Target, a bacterial 4-hydroxy-4-methyl-2-oxoglutarate aldolase: MVIQTADLCDANEGKVRIVSPMFRSYGGRPAFGGPIATLKVFEDNSLVRKALETDGHGQVLVIDGGGSMRCALVGDQLAQLGVANGWAGVIVYGCIRDSKAIGTMDLGVFALGTHPLKSIKKGAGDTDIPITFGGVSFVPGQYVYADEDGVVVSEIPLL

Starting binder, a 125-residue nanobody: QVQLVESGGGLVQAGGSLRLSCAASGSTYYFINMGWYRQAPGKQRELVAAISLAGFTDYADSVKGRFTISRGNAKNTVYLQMNSLSVEDTAVYYCAATNSPGRSISLSGVDYDYWGQGTQVTVSS

Predicted structure:
């Protein structure tokens, strides 16, 4: 599957929603896409681990971390779970860590930035609900596509 | 039109195993939640197991440790692996699916929009 978000926008005028520019790419897969799975958490990555431990089936895990720049929600162990369990990628509205290791993995990883501190693990958060950031709602079961030029969301598969 | 088709039911001896399958057709979307319900004669339909797109599961207390719900590789496909079956598991088993977002996968909280026609599971002593 070849993903070029500019081409998707050209071919699907009026049918895609464009996420505001805010992410940096940290993963070894610079272009990725698939069905959306969602989490809403705040400085607690318990549910992120639980999701990535399950079979991803080519989905993208979209994590609303509240935009926190105070700790990381994803490190190398969780990213490796994503690789091992067939996730296409992770989009983090928040921070990651272990970026050197993550950059060698066959996984899409977009985040606002990096932070060396880990998050807490108290099991808090919500799963499988619509989340909103970057001017776009990410609805579970819809589709997201990401590359070097940005992130687009669609109600139907574009590829 | 969305259609859910169950398979894998049948007659099995107590202590045995069955695997139920459900495949959805007619949707371009992934369902947010899919689950299995069952109804025994004279009883109300009850949730057996549910799974979300993010992979979170929930189970009725009566089946925990014996039944496992999972998603298949094909879109909108779920399985129910039923081990250590007993006579009390005899029921019609229905697949259910919804596009409605849930706040949890609790047994009491999700309304399902689509239902299969059901598959009979009979456990003999």
């Amino acid at each position: 599957m070849v993903i070029q978000t500019a081409d998707l926008c050209d071919a699907n005028e009026g049918k895609v929603r464009i996420v505001s520019p805010m992410f940096r790419s940290y993963g070894g897969r610079p272009a990725f896409g698939g069905p959306i799975a969602t989490l809403k958490v705040f400085e607690d990555n318990s549910l992120v681990r639980k999701a990535l431990e399950t079979d991803g089936h080519g989905q993208v895990l979209v994590i609303d971390g509240g935009g926190s720049m105070r700790c990381a929600l994803v490190g190398d162990q969780l990213a490796q779970l994503g690789v091992a369990n067939g996730w296409a990628g992770v989009i983090v509205y928040g921070c990651i860590r272990d970026s050197k290791a993550i950059g060698t993995m066959d996984l899409g990883v977009f985040a606002l930035g990096t932070h060396p501190l880990k998050s807490i693990k108290k099991g808090a958060g919500d799963t499988d609900i619509p989340i909103t950031f970057g001017g776009v709602s990410f609805v579970p079961g819809q589709y997201v596509y990401a590359d070097e030029d940005g992130v687009v969301v669609s109600e139907i598969p574009l590829l | 039109q969305v259609q859910l088709v169950e398979s894998g039911g049948g007659l099995v001896q107590a202590g045995g195993s069955l695997r139920l399958s459900c495949a959805a057709s007619g949707s371009t979307y992934y369902f947010i939640n899919m689950g299995w319900y069952r109804q025994a004669p004279g009883k109300q339909r009850e949730l057996v197991a549910a799974i979300s797109l993010a992979g979170f599961t929930d189970y009725a207390d009566s089946v925990k440790g014996r039944f496992t719900i999972s998603r298949g590789n094909a879109k909108n496909t779920v399985y129910l692996q039923m081990n250590s079956l007993s006579v009390e598991d005899t029921a019609v088993y229905y697949c259910a699916a919804t596009n409605s977002p849930g706040r949890s996968i609790s047994l009491s909280g999700v309304d399902y929009d689509y239902w299969g026609q059901g598959t009979q599971v009979t456990v003999s002593s």

The site combined a helix (target L47, K50, A51), strands (P35, L39, Y143) and surrounding loops (including H57, Q59, D128, P130, P140). The nanobody's CDR2 reached from the helix across to target D128 and P140, CDR1 lay by target P35 and Y143, CDR3 touched target P130, and the framework met target H57. Numbering is sequential along each chain and follows no antibody scheme, and every change is in the binder. All structures and effects came from comparing predicted interfaces, and nothing was measured.

Put simply, the first candidate, A54→I, was predicted to stick to the target more tightly. The CDR2 alanine had offered only backbone hydrogen bonds to target T54 and D128. Isoleucine kept them and added packing against target A37, L39, A51, L61 and D128, while binder L53 settled against target Q59. Covering that mostly nonpolar patch plausibly helped in this background, and the candidate became the baseline.

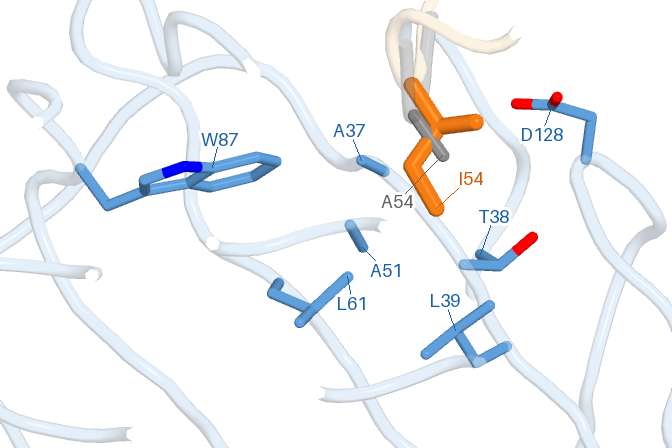
A54→I, with the old side chain gray, the new one orange, and target residues including A37, L39, A51 and L61 blue. These views use one predicted model apiece and draw its polar contacts as dashes; the description keeps to bonds found in a majority of the models.

Introducing Y30→H/F56→V gave a large decline in predicted binding. In CDR1, histidine still lay against target P35 and Y143 and added a hydrogen bond to the latter. In CDR2, phenylalanine had covered target L47, K50, A51 and T127, whereas valine only grazed T127. Lost helix packing seemed the likelier cause, although neither change was tested alone.

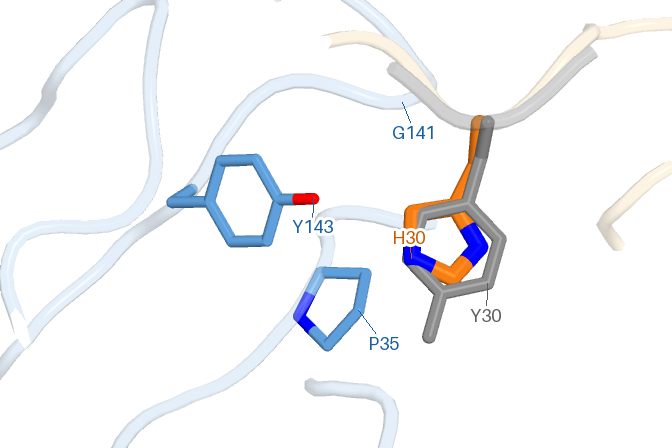
Y30→H beside target P35, G141 and Y143.

With I32→Y in place, modelled binding was far weaker than for the baseline. Both side chains rested on target P140, but binder Y30 lost its packing with target Y143, as did binder L53 with target Q59. The bulky ring may have unsettled its neighbors in this part of CDR1.

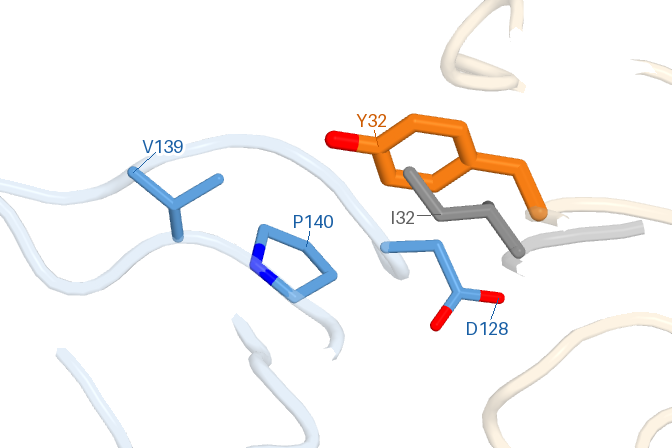
I32→Y near target D128, V139 and P140.

Binding was evaluated for L53→V/I54→L, which hurt it badly in the prediction. Binder L53 had leaned on target Q59 and P140, and I54 had occupied the patch around target L39. The candidate could not be placed reliably, so its contacts were unknown. Both changes preserved hydrophobicity, which hinted that length and branching mattered in this stretch of CDR2.

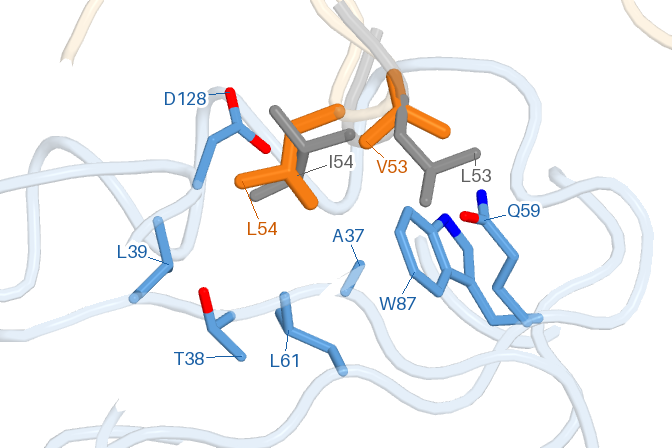
L53→V/I54→L among target A37, L39, Q59, L61 and D128.

Consider G55→N, which sharply worsened predicted binding. The CDR2 glycine had only brushed target T54, yet asparagine left the binder without a dependable position on the target. So small a contact could hardly explain the loss. Glycine allows tight turns and takes up little room, and the loop may have needed either property.

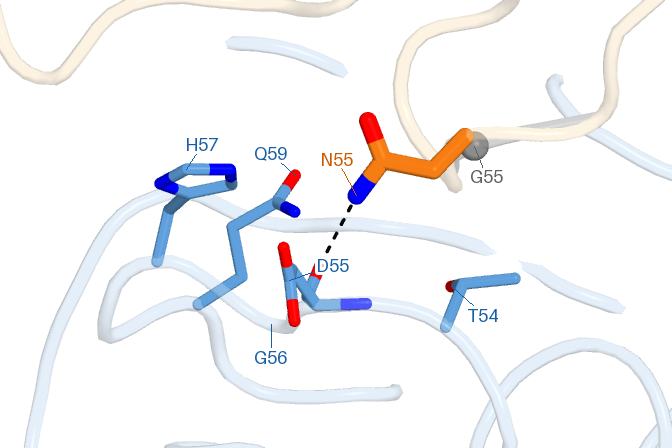
G55→N alongside target T54, D55, H57 and Q59.

The computed result for S52→E/I54→Y was much weaker binding. Binder S52 had hydrogen-bonded to target D128, and no trustworthy arrangement emerged for the candidate. Glutamate would replace a hydrogen-bond donor with a negative charge beside that aspartate, while tyrosine might overfill the space isoleucine had used. Either could have been responsible.

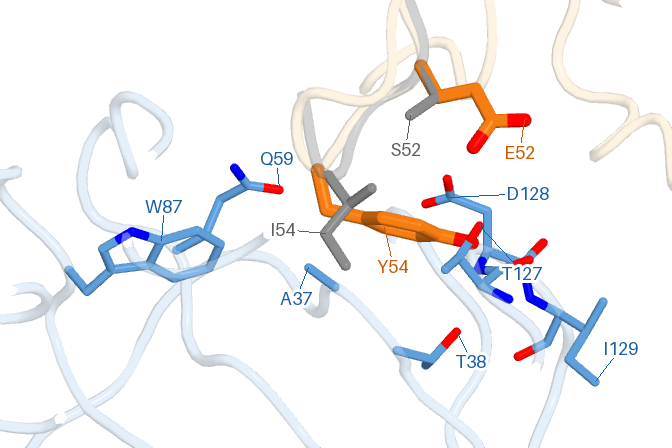
S52→E/I54→Y laid onto the baseline's pose, near target A37, Q59, W87 and D128.

In short, P101→G was predicted to leave the binder sticking about as before. The CDR3 proline's packing on target P130 gave way to a glancing contact with target D128, while binder R103 came to rest against target D126. The new contact may have offset the old, or neither mattered much. The baseline kept its proline.

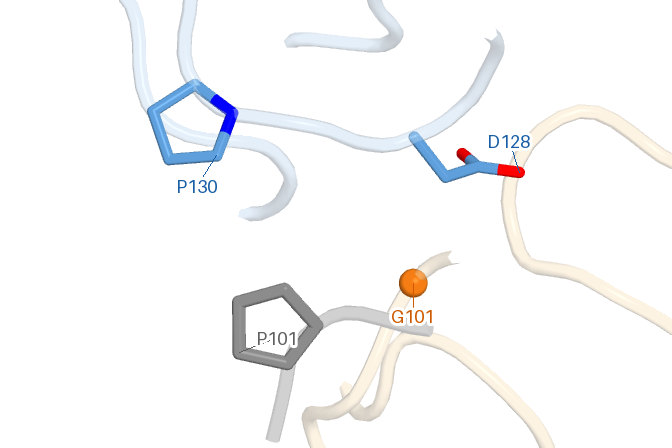
P101→G next to target D128 and P130.

Introducing F56→W brought a steep decline in computed binding. Phenylalanine had fitted against target L47, K50, A51 and T127, but the tryptophan candidate had no reliable binding geometry. Being aromatic was apparently not enough, and the larger double ring may not have fitted beside the helix.

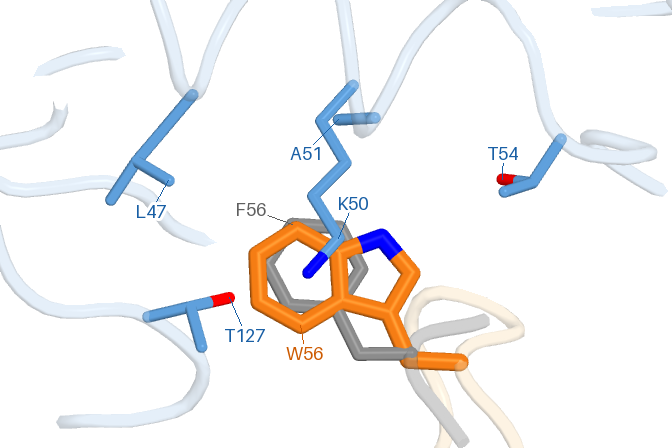
F56→W by target L47, K50, A51 and T127.

With Y30→E in place, predicted binding was weaker than for the baseline. Tyrosine had packed against target P35 and Y143, whereas glutamate only skimmed target G141 and Y143. A flexible, charged side chain was probably a poor substitute for a flat ring against proline and tyrosine.

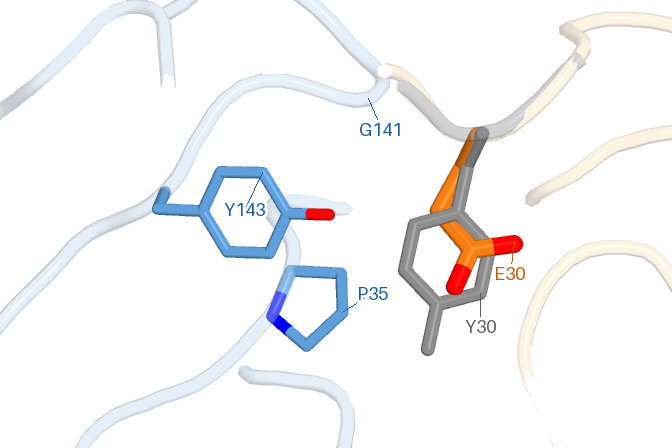
Y30→E with target P35, G141 and Y143.

Next evaluated was Y30→V/G55→A, which greatly hurt modelled binding. The candidate could not be positioned with any certainty. Valine removed the ring that had met target P35 and Y143, and alanine added a methyl group where glycine had passed close to target T54. Both positions had already proved sensitive, so the blame could not be divided.

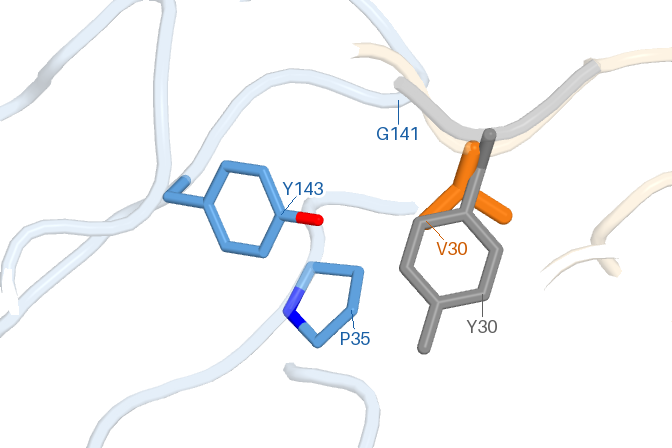
Y30→V near target P35, G141 and Y143.

Simply put, I32→L left the binder holding on about as tightly in the prediction. Leucine kept the contact with target P140, though binder L53 and P101 lost their packing on target Q59 and P130, respectively. An aliphatic side chain of the same size seemed acceptable here, but it was not carried forward.

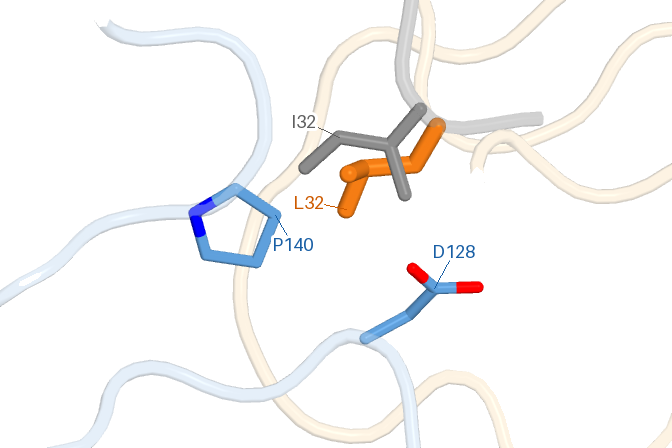
I32→L beside target D128 and P140.

Bringing in I32→V/N33→R gave an improvement in predicted binding. Valine retained target P140 and also packed against target D128, and binder I54 picked up target T127. Position 33 had no steady target contact as either asparagine or arginine. The smaller valine may have let CDR1 seat more closely, or arginine may have acted indirectly through loop shape or charge. The two were not separated, and both entered the baseline alongside I54.

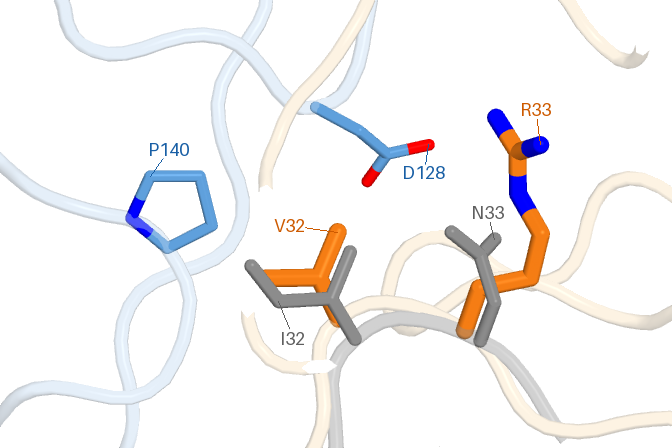
I32→V/N33→R with target D128 and P140.

Once Y30→K was in place, computed binding was far weaker than for this new baseline. Lysine still touched target P35 and found a hydrogen bond to the backbone of target H57. However, it gave up tyrosine's packing on target Y143 and a backbone-to-backbone hydrogen bond with target G141. The new polar contact apparently could not replace the seating that tyrosine provided.

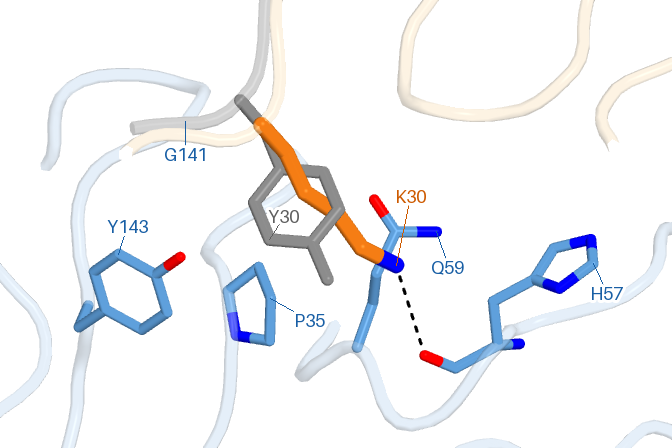
Y30→K among target P35, H57, G141 and Y143.

Binding was then evaluated for I54→A, a return to the starting residue, which helped in the prediction. Alanine surrendered isoleucine's broad packing, and the position's backbone hydrogen bond went to target D128 instead of T54. Meanwhile, binder S52 gained packing on target D128, and binder F56 on target L39.

Isoleucine had been favored with I32 and N33, so the preference at 54 evidently depended on the rest of the binder. Perhaps alanine let CDR2 settle better once CDR1 had changed, though the contacts did not fully explain the reversal. This candidate became the baseline, retaining V32 and R33.

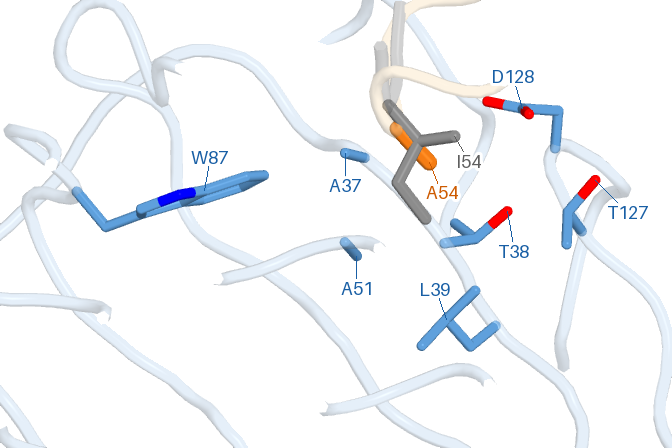
I54→A among target A37, L39, A51, T127 and D128.

Take Y29→W/L53→D, which made expected binding much worse. Binder Y29 had only grazed target G141 and E155, while L53 had packed on target P140 and made a backbone hydrogen bond to target Q59. No convincing placement was found for the candidate. Aspartate would remove nonpolar packing and put a like charge near target D128, but the tryptophan could also have contributed.

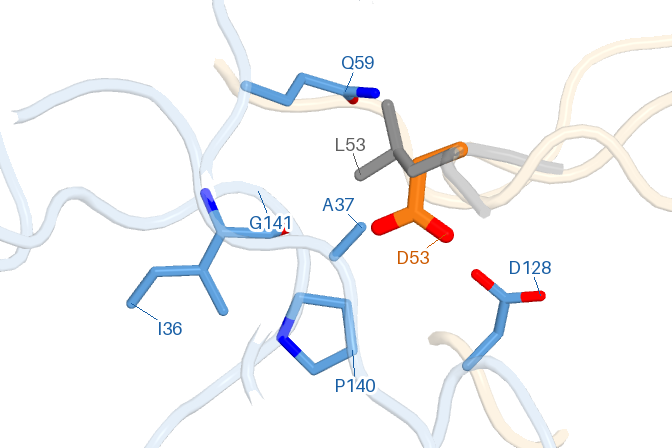
L53→D laid onto the baseline's pose, near target Q59, D128 and P140.

For N99→S, the computation showed essentially unaltered binding. Neither asparagine nor serine at this CDR3 position made a lasting contact with the target, which probably explained the indifference. The baseline stayed as it was.

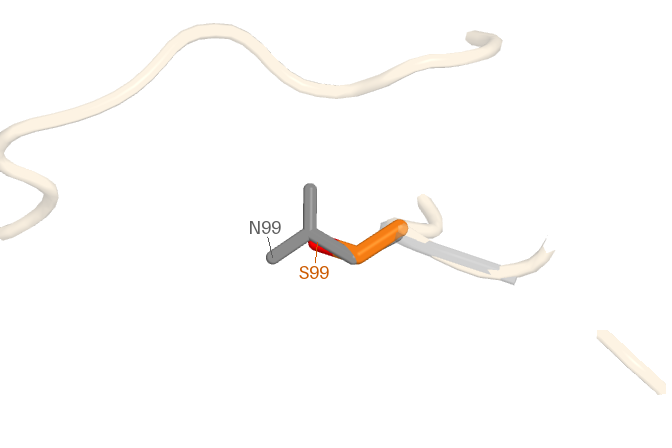
N99→S, with no target residue close enough to draw.

In plain terms, T28→A was predicted to stick much as the baseline did. The CDR1 threonine had made a backbone hydrogen bond to target Y143, while alanine had only light contact with target Y143, I156 and P157. That bond therefore seemed dispensable, although the change was not kept.

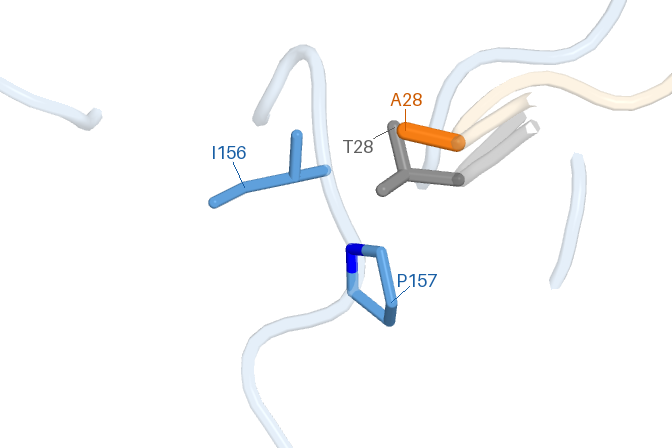
T28→A near target I156 and P157.

Introducing V32→K/G102→H produced a large drop in predicted binding. Valine had sat against target D128 and P140, and the CDR3 glycine had shared a backbone-to-backbone hydrogen bond with target D128. The candidate's placement was too uncertain to read contacts from. Lysine might have been too long despite the nearby negative charge, or histidine might have obstructed the close backbone approach.

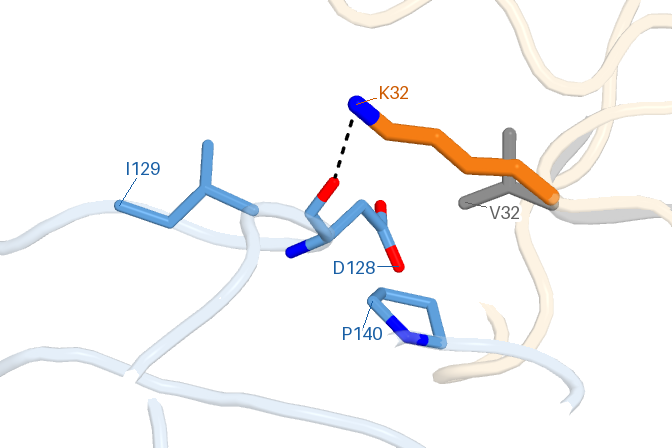
V32→K by target D128, I129 and P140.

The best design overall differed from the start only by I32→V/N33→R, since position 54 had returned to alanine, and it was predicted to bind far better, with a confidently modelled interface. Its sequence was: QVQLVESGGGLVQAGGSLRLSCAASGSTYYFVRMGWYRQAPGKQRELVAAISLAGFTDYADSVKGRFTISRGNAKNTVYLQMNSLSVEDTAVYYCAATNSPGRSISLSGVDYDYWGQGTQVTVSS

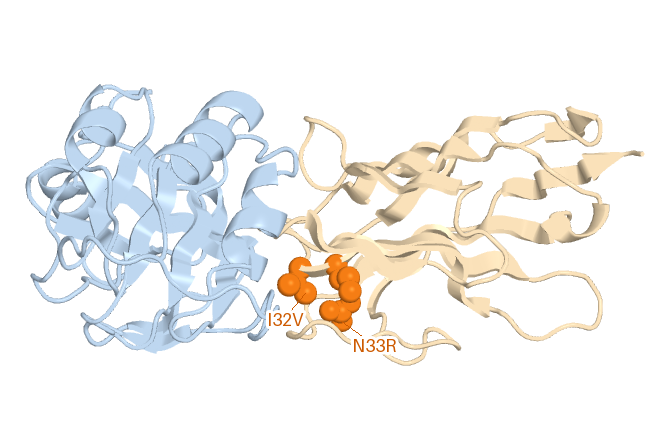
The final complex, with the target pale blue, the binder pale orange, and the side chains that differ from the start as orange spheres.

For this target, the predictions favored a closely fitted CDR2. That meant a small hydrogen-bond donor at 52 for target D128, leucine at 53 against target P140, glycine at 55, and phenylalanine at 56 across the helix. The evidence for 52 and 53 came only from paired changes, so it was less direct. Position 54 accepted alanine or isoleucine, with alanine preferred alongside V32 and R33, which showed that more contacts at one residue need not make a better interface.

In CDR1, the predictions favored tyrosine at 30 against target P35 and Y143, and a compact aliphatic residue at 32, best of all valine paired with R33. Framework residues 71 to 73 met target H57 and Q59 but were never varied, and binder G102 bonded to the backbone of target D128. Positions 28, 99 and 101 each tolerated the smaller residue tried. The changes to avoid, going by these predictions, were charged residues at 30, a bulky ring at 32, a side chain at 55 and a larger ring at 56, and probably also a small residue at 56 or acidic groups near target D128.